Nanobody mutations against a bacterial CobW C-terminal domain-containing protein

The target is a bacterial CobW C-terminal domain-containing protein, or possibly one domain of it. The site combines a helical surface, a short strand and the loop that follows it.

Target sequence: MGNLGAMGDGELRGAGGMGAEMGLFKERKWEHDLAERSRARFLVRGLLGCTCPEEIFDHYQVRQQVIGSLPAVELMMGDRLLVWIIDGDKIAEPEQTLGRLLHAGRTERDGRGLNRFRLVVVGDFLSWEKQWAHLAEEMDPKVHLHVLPDMEDQCHVKQK

Starting nanobody: QVQLQESGGGLVQAGGSLRLSCTVSGRIGEDDAVGWFRQAAGKGREFVAAMYWVVGWTYHTDSVKGRFTISKDSAKNTMYLQMNSLKPEDTAVYYCAHGKNGKHFRSEDYVDNWGQGTQVTVSS

In silico complex, binder last:
């Protein structure tokens, strides 16, 4: 197994460290979860506050992405919305990194002809949200930051 | 009007397990969260765990991650908190809680409905 930069698929062969493959479990979970329309809809409408038409949830793409050196999950809905989801545990210097991510997302939105960019940081980052969401919208009213907790699927408990 | 009824509290030795139940009645919206807060004697209520009810995503505070599991039985409209590896620090009154704005459901200020609470006591 080689450490030749970011691995897109996560199916690694051979020997090597556990870091890259193990470090992508949250990204794979998000990519898997957001393939389900109802979860993508809940994220975008319920958690991110987007008032998008219902039909855009029938035509969207989810993929893993690397932004600079940070793994991300990218959600792109029609010709309108770009979302990046990043594991907050991988952000070592938040005040320096958040600004770079917001600027990169704005640039990518514009390069793809999209209307709006939302950056989602997952983890224990809630204390950063108020200030940085404000700063993002001051920079560009169509650039937003959201913080969500780490999430897992609930265990389905059946009657014995 | 969402109503919440807890059960399952009690006395348990450190290292032991308990399962709390919360029966939910009333309409739960698509964005709603249902979860658990706890209050130790002389302290404020703190967030423990929650579920976005419709989509089934769950999250926990760091101090209980790996030890507590939140789940739901949709047929019974009942949420559970399985608490393993209990510590004396987990001693508290545990409240089931519901919030219509689930994205803020880590602060008691955004809880719209509370249960009555159930005591959990972990002896050393």
């Amino acid at each position: 197994m080689g450490n030749l930069g970011a691995m897109g698929d996560g199916e690694l062969r051979g020997a090597g460290g556990m870091g890259a493959e193990m470090g992508l479990f949250k990204e794979r979970k998000w990519e898997h979860d957001l393939a389900e329309r109802s979860r993508a809809r809940f994220l975008v409408r319920g958690l991110l506050g987007c008032t998008c038409p219902e039909e855009i949830f029938d035509h969207y793409q989810v993929r893993q992405q690397v932004i600079g050196s940070l793994p991300a999950v990218e959600l792109m809905m029609g010709d309108r919305l770009l979302v990046w989801i990043i594991d907050g545990d991988k952000i070592a210097e938040p005040e320096q990194t958040l600004g770079r991510l917001l600027h990169a997302g704005r640039t990518e939105r514009d390069g793809r002809g999209l209307n709006r960019f939302r950056l989602v940081v997952v983890g224990d980052f809630l204390s950063w949200e108020k200030q940085w969401a404000h700063l993002a919208e001051e920079m560009d009213p169509k650039v937003h930051l959201h913080v969500l907790p780490d999430m897992e699927d609930q265990c389905h408990v059946k009657q014995k | 009007q969402v109503q919440l009824q807890e059960s399952g509290g009690g006395l348990v030795q450190a290292g032991g397990s308990l399962r709390l139940s919360c029966t939910v009645s009333g309409r739960i919206g698509e964005d709603d969260a249902v979860g658990w807060f706890r209050q130790a004697a002389g302290k404020g209520r703190e967030f423990v765990a929650a579920m976005y009810w419709v989509v089934g995503w769950t999250y926990h505070t760091d101090s209980v991650k790996g030890r507590f599991t939140i789940s739901k039985d949709s047929a019974k409209n009942t949420m559970y908190l399985q608490m393993n590896s209990l510590k004396p620090e987990d001693t508290a009154v545990y409240y089931c809680a519901h919030g219509k704005n689930g994205k803020h459901f880590r602060s008691e200020d955004y809880v719209d409905n509370w249960g009555q609470g159930t005591q959990v006591t972990v002896s050393s």

Numbering runs sequentially along each chain, without an antibody scheme. All structures and binding effects here are computed, not measured in a laboratory.

Initially, the binder's CDR1 lies against target Arg41 and Phe42, CDR2 spans the helical surface and the Pro149–Gln154 loop, and CDR3 reaches Leu47 and Pro149. Mutated residues always belong to the binder, and the partners they touch to the target. Each trial is compared with the current lead, beginning with this design.

1. Trp57Leu and Tyr59Glu replace two CDR2 aromatics. Trp57 lies among target Trp30, Leu34, Arg39, Phe42 and Met151 and hydrogen-bonds to Asp33, while Tyr59 rests on Pro149 and Met151. If these mutations were made, binding would probably be severely compromised. No reliable pose emerges, plausibly because both remove ring surface from nonpolar patches.

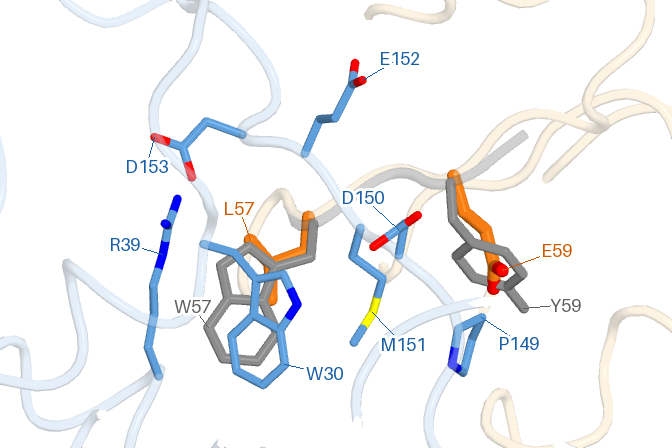
Trp57Leu and Tyr59Glu near target Trp30, Arg39, Pro149 and Met151, with old side chains gray, new ones orange and target residues blue. Dashes in these pictures mark polar contacts in a single prediction; the text counts only contacts that most of the models share.

2. Asp31Gln alters a CDR1 residue touching target Phe42, and Tyr52Lys a CDR2 ring against Phe42, Leu47 and Met151. With both in place, predicted binding falls sharply. The model again finds no convincing arrangement. A charge on that hydrophobic patch is the likelier culprit.

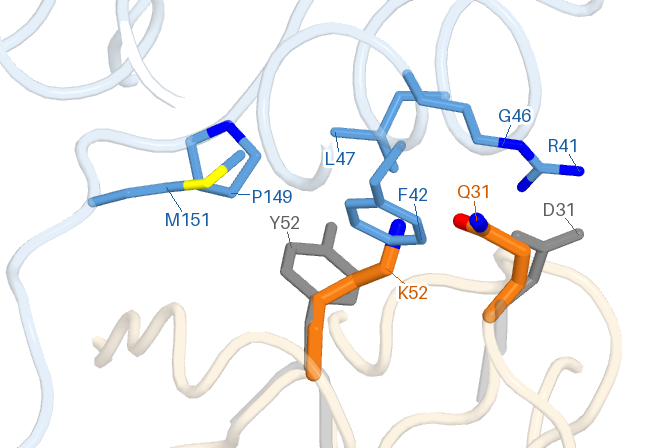
Asp31Gln and Tyr52Lys, overlaid on the earlier pose, near target Phe42, Leu47 and Met151.

3. Asp31Phe revisits the contact with target Phe42, while Val54Ser changes a CDR2 residue with no regular partner. The pair seems to help predicted binding greatly and becomes the current lead. Phe31 covers Phe42, Arg45 and Gly46, whereas Ser54 only grazes Phe42. Replacing a carboxylate with a ring beside an aromatic probably explains much of the gain, though neither mutation is tested alone.

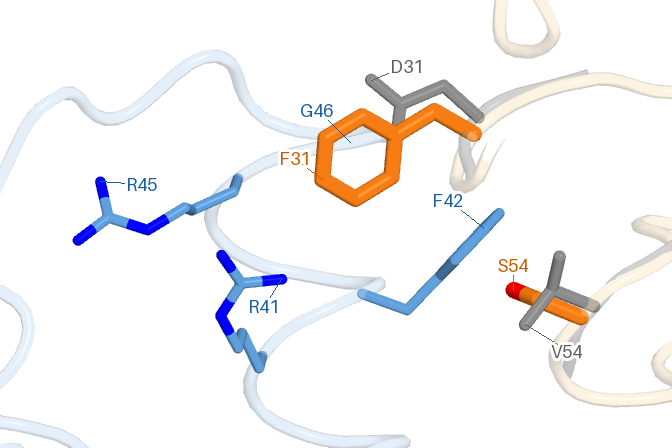
Asp31Phe and Val54Ser near target Phe42, Arg45 and Gly46.

4. Tyr52Asn shortens the residue on target Phe42, Leu47 and Met151, and His104Tyr changes a CDR3 residue lacking a steady contact. With these, the modelled binder appears to bind more tightly, and both carry forward. Asn52 keeps only Phe42, but binder Trp57 now reaches Leu47, and Tyr104 leans on and hydrogen-bonds to Glu129. Those additions may outweigh the lost packing.

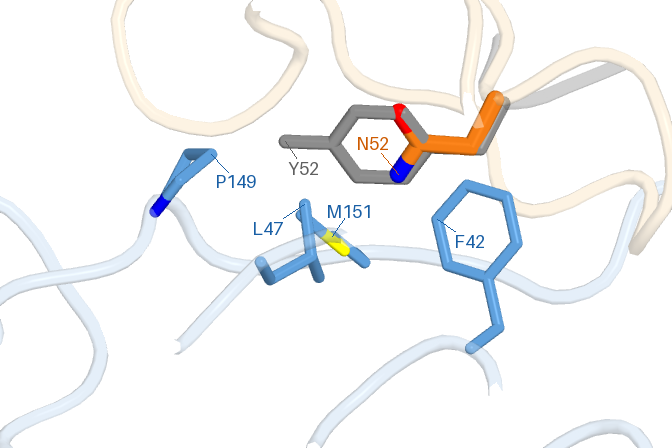
Tyr52Asn near target Phe42, Leu47 and Met151.

5. Thr58Arg replaces a CDR2 residue that hydrogen-bonds to the backbone of target Glu152, and Tyr104His reverts the partner of Glu129. After these mutations, predicted affinity is lower. Arg58 keeps the main-chain pairing and forms a salt bridge with Glu152, but His104 hardly reaches Glu129. The new bridge apparently cannot repay the loss of the tyrosine and threonine side-chain bonds.

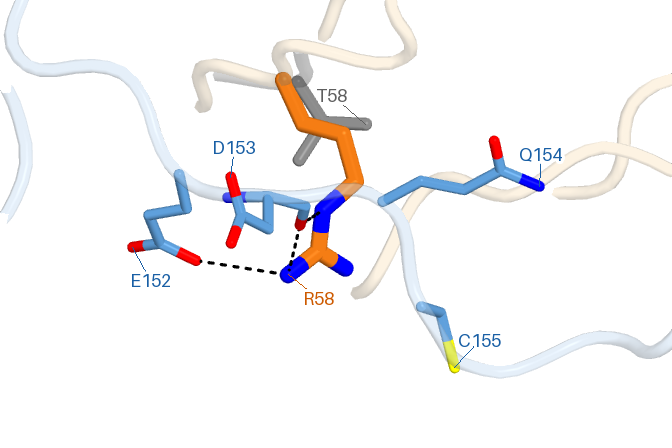
Thr58Arg near target Glu152 and Gln154.

6. Ser54Phe enlarges a residue grazing target Phe42, and Tyr59Gly removes the ring on Pro149 and Met151. Were both made, binding would probably suffer badly. Phe54 finds no lasting partner, and Gly59 merely brushes Glu152. Binder His60 gains a hydrogen bond to Glu152, while Thr58 loses one. Uncovering the proline and methionine is a likely cost.

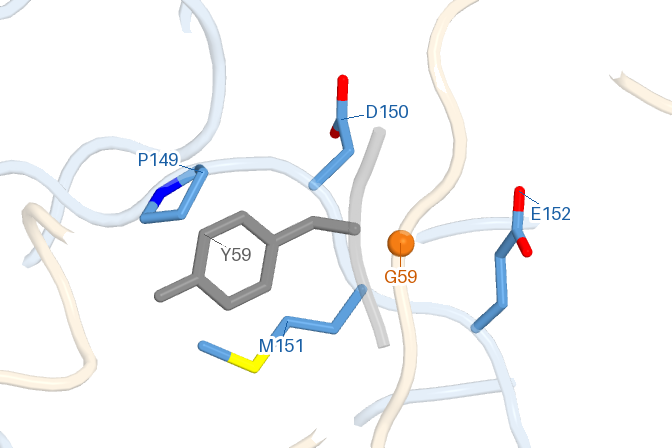
Tyr59Gly near target Pro149, Met151 and Glu152.

7. Gly56Phe adds a side chain where CDR2 pairs with the backbone of target Gln154, and Tyr104Trp enlarges the ring on Glu129. With these in place, computed binding drops steeply. Phe56 keeps the pairing and touches His156, but Trp104 has no stable contact. Binder Val55 and Thr58 each lose a hydrogen bond, and Arg106 leaves Pro149, suggesting that the extra bulk unsettles both loops.

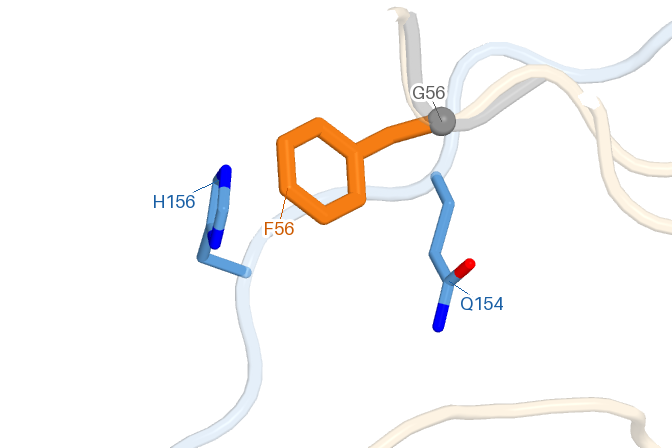
Gly56Phe near target Gln154 and His156.

8. Lys103His and Arg106Tyr both alter CDR3. Lys103 currently touches target Leu47, hydrogen-bonds to His146 and forms a salt bridge with Glu129, while Arg106 rests on Pro149. These mutations seem to hurt predicted binding. His103 only skims Gly46 and Leu47, though Tyr106 adds Leu126. Removing both positive charges near Glu129 may cost more than the ring supplies.

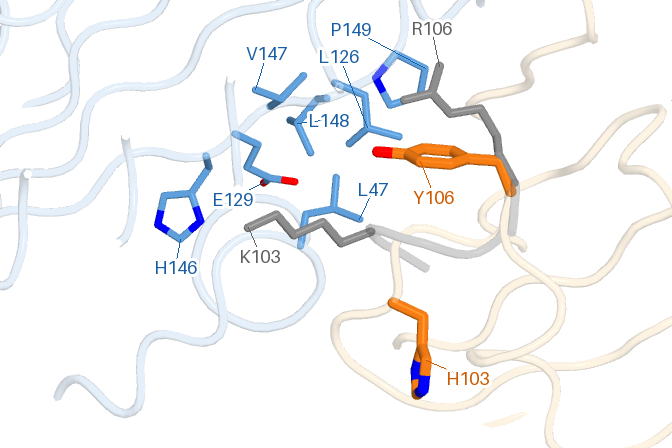
Lys103His and Arg106Tyr near target Leu47, Leu126, Glu129, His146 and Pro149.

9. Thr58Ala removes a hydroxyl bonded to the backbone of target Glu152, and Tyr59Arg replaces the ring on Pro149 and Met151. With these, the binder appears in the model to bind far less tightly. Arg59 keeps Pro149 but not Met151, the pose shifts, and binder Tyr104 leaves Glu129. Arginine is probably a poor substitute for a flat aromatic face here.

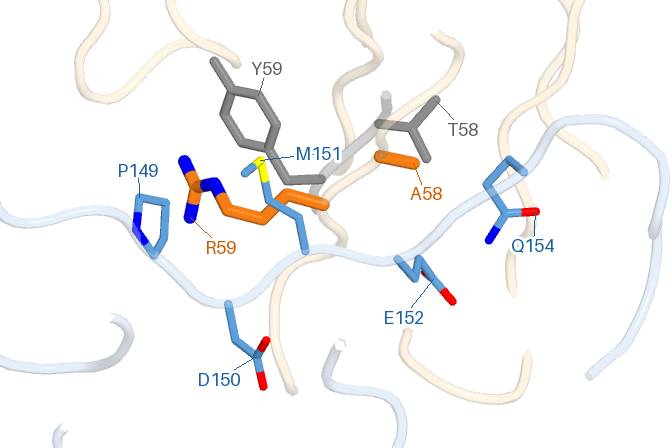
Thr58Ala and Tyr59Arg near target Pro149, Met151 and Glu152.

10. Asn52Leu and Thr58Leu replace polar residues contacting target Phe42 and Glu152, respectively. Afterwards, predicted affinity is about the same, and the current lead stays. Leu52 recovers Leu47 and Met151. Leu58 loses the hydroxyl's bond but retains the main-chain pairing and lies against Glu152 and Gln154. Gains and losses may cancel, or both positions may tolerate leucine.

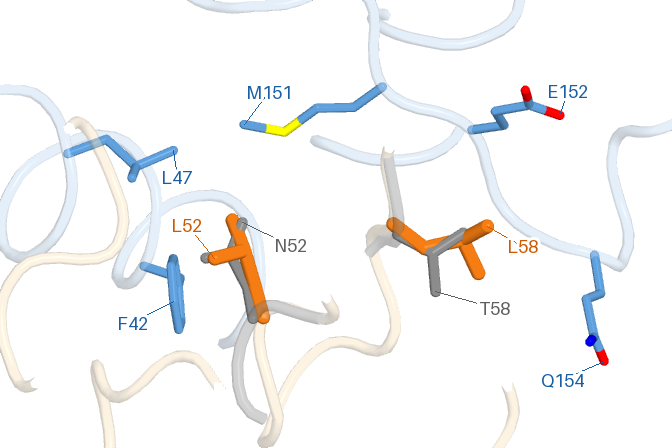
Asn52Leu and Thr58Leu near target Phe42, Leu47, Met151, Glu152 and Gln154.

11. Glu30Ser removes CDR1's salt bridge with target Arg41, and Val55Met lengthens a CDR2 residue lying on Arg39 and Phe42. If both were made, binding would probably be much weaker. Ser30 only brushes Phe42. Met55 keeps the packing but loses valine's backbone hydrogen bond to Arg39, and binder Thr58 loses a bond too. The missing charge pair is a plausible contributor.

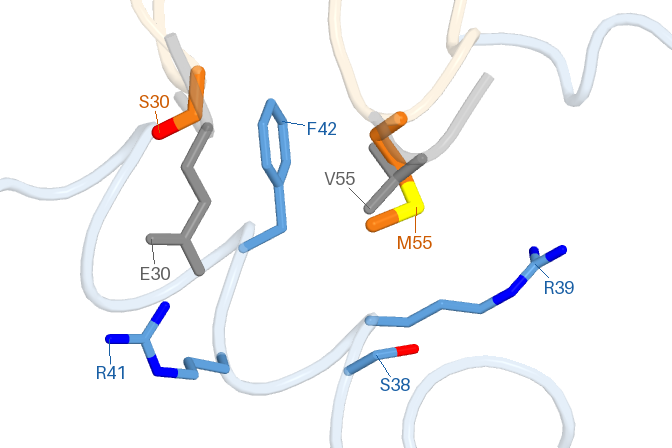
Glu30Ser and Val55Met near target Arg39, Arg41 and Phe42.

12. Glu30Met neutralizes the partner of target Arg41, and Tyr59Glu puts an acid in place of the ring on Pro149 and Met151. With these in place, predicted binding falls heavily, and no trustworthy pose is found. Either could be responsible, since methionine cannot form the salt bridge and glutamate ill suits a nonpolar patch bordered by acidic residues.

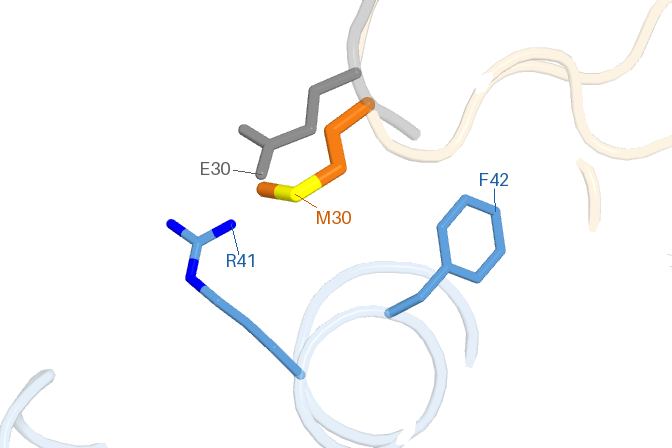
Glu30Met, overlaid on the earlier pose, near target Arg41 and Phe42.

13. Glu30Asp shortens the acid paired with target Arg41, and Phe31Glu replaces the ring on Phe42, Arg45 and Gly46. The combination seems very harmful to predicted binding. Glu31 takes over the Arg41 bridge from position 30 and still touches Phe42, but gives up Arg45 and Gly46. Binder Lys103 also loses key contacts. Because a bridge survives, the missing ring may be the larger loss.

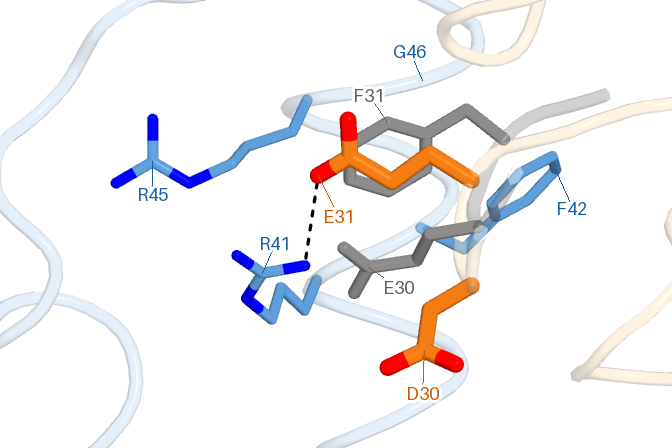
Glu30Asp and Phe31Glu near target Arg41, Phe42, Arg45 and Gly46.

14. Glu30Ser again removes the partner of target Arg41, now alongside Gly102Thr at a CDR3 position just grazing Leu47. With these, the binder is predicted to bind much less tightly. Thr102 reaches Phe42 and binder Lys65 pairs with Asp150, but Tyr104 leaves Glu129. The recurring decline with Ser30 suggests that the glutamate matters.

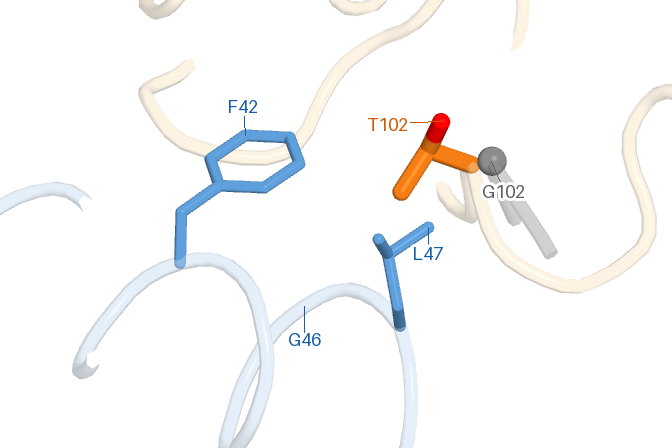
Gly102Thr near target Phe42, Gly46 and Leu47.

15. Asn52Asp charges a residue resting on target Phe42, and Ser54Ala trims one that skims the same ring. After these mutations, computed affinity is far lower. The contacts are essentially unchanged and do not explain it. One possibility is the cost of stripping water from a carboxylate at a hydrophobic surface.

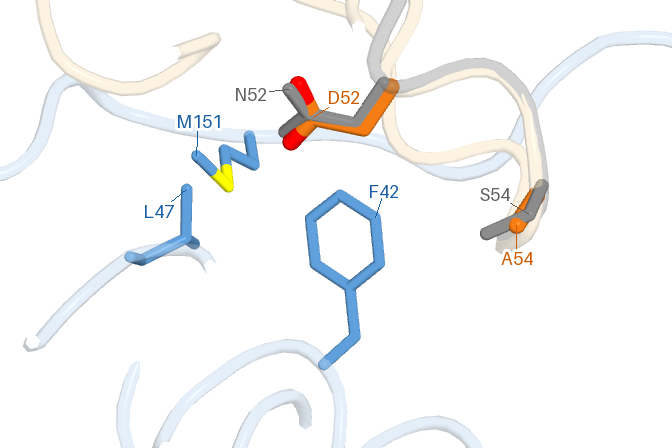
Asn52Asp and Ser54Ala near target Phe42, Leu47 and Met151.

16. Asn52Tyr restores the original residue beside target Phe42, and Gly102Pro stiffens CDR3 where it grazes Leu47. Were both made, binding would probably be little changed, so neither is kept. Tyr52 regains Leu47 and Met151, and Pro102 sits on Phe42 and Leu47. Binder Trp57 loses Leu47 and Thr58 a hydrogen bond, perhaps offsetting the added packing.

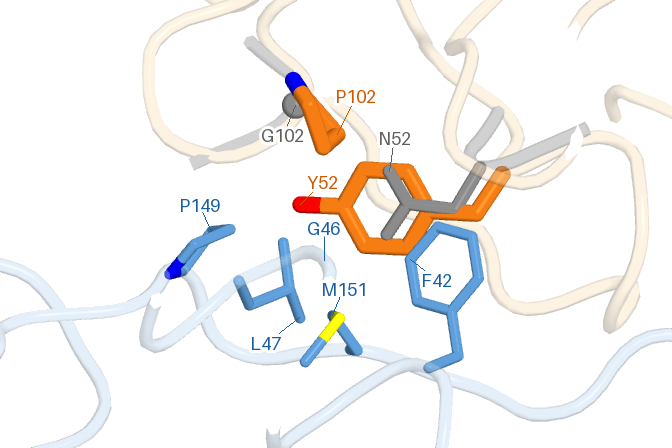
Asn52Tyr and Gly102Pro near target Phe42, Leu47 and Met151.

17. Asn52Tyr, at the contact with target Phe42, now accompanies Tyr104Asn, which shortens the residue bonded to Glu129. With these in place, predicted binding falls. Tyr52 again adds Leu47 and Met151, but Asn104 scarcely reaches Leu126 and Val147, and binder Lys103 leaves Leu47. Considering the histidine and tryptophan variants too, tyrosine seems the best fit at position 104.

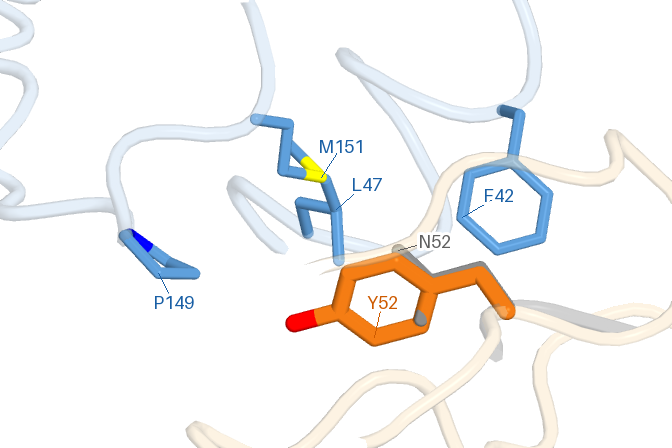
Asn52Tyr near target Phe42, Leu47, Pro149 and Met151.

18. Asn52Tyr is paired with Ser54Asn, changing residues that respectively touch and skim target Phe42. The pair seems to help predicted binding and becomes the current lead. Tyr52 covers Phe42, Leu47 and Met151, while Asn54 stays marginal. Binder Tyr104 settles onto Val147, Leu148 and Pro149, although Lys103 loses its salt bridge and Val55 its hydrogen bond. Broader aromatic packing may explain the gain, but the contacts leave Asn54's role unclear.

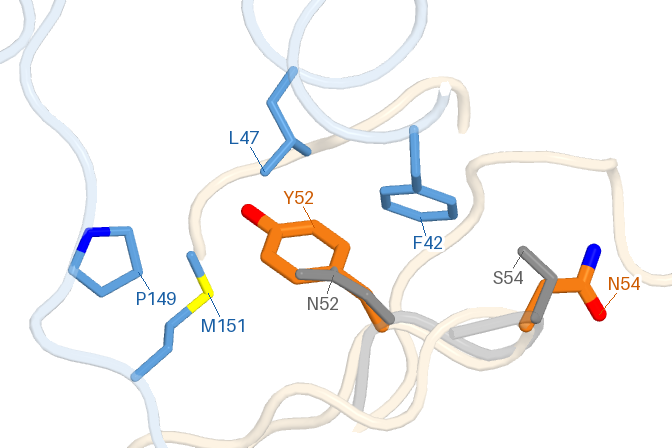
Asn52Tyr and Ser54Asn near target Phe42, Leu47 and Met151.

This design is the best overall, with a confidently modelled interface and far better predicted binding than the start. Its net mutations are Asp31Phe, Val54Asn and His104Tyr.

Final nanobody: QVQLQESGGGLVQAGGSLRLSCTVSGRIGEFDAVGWFRQAAGKGREFVAAMYWNVGWTYHTDSVKGRFTISKDSAKNTMYLQMNSLKPEDTAVYYCAHGKNGKYFRSEDYVDNWGQGTQVTVSS

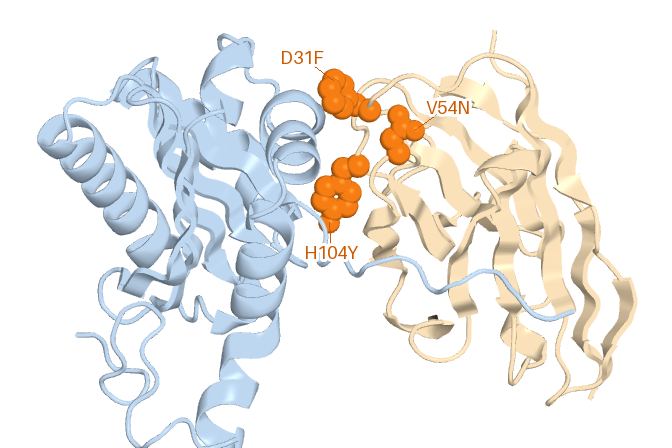
The final complex, with the target pale blue, the binder pale orange and side chains that differ from the start as orange spheres.

Because mutations came in pairs, individual preferences remain inferences. The predictions favor aromatic cover for the target's nonpolar patches: binder Phe31 on Phe42, Arg45 and Gly46; Trp57 among Trp30, Phe42, Leu47 and Met151; Tyr59 on Pro149 and Met151; and Tyr104 on Leu126 and Val147–Pro149. Position 52 accepts tyrosine, leucine or asparagine, provided the surrounding residues suit.

Around that core, they favor binder Glu30 opposite target Arg41, and a CDR3 positive charge near target Glu129, finally supplied by Arg106. Binder Gly56 and Thr58 pair with the backbone of target Gln154 and Glu152, while the peripheral position 54 carries a small polar residue in the better designs. The predictions argue against charge at binder positions 31, 52 and 59, bulk at 56, and replacing Glu30, Trp57, Tyr59 or Tyr104.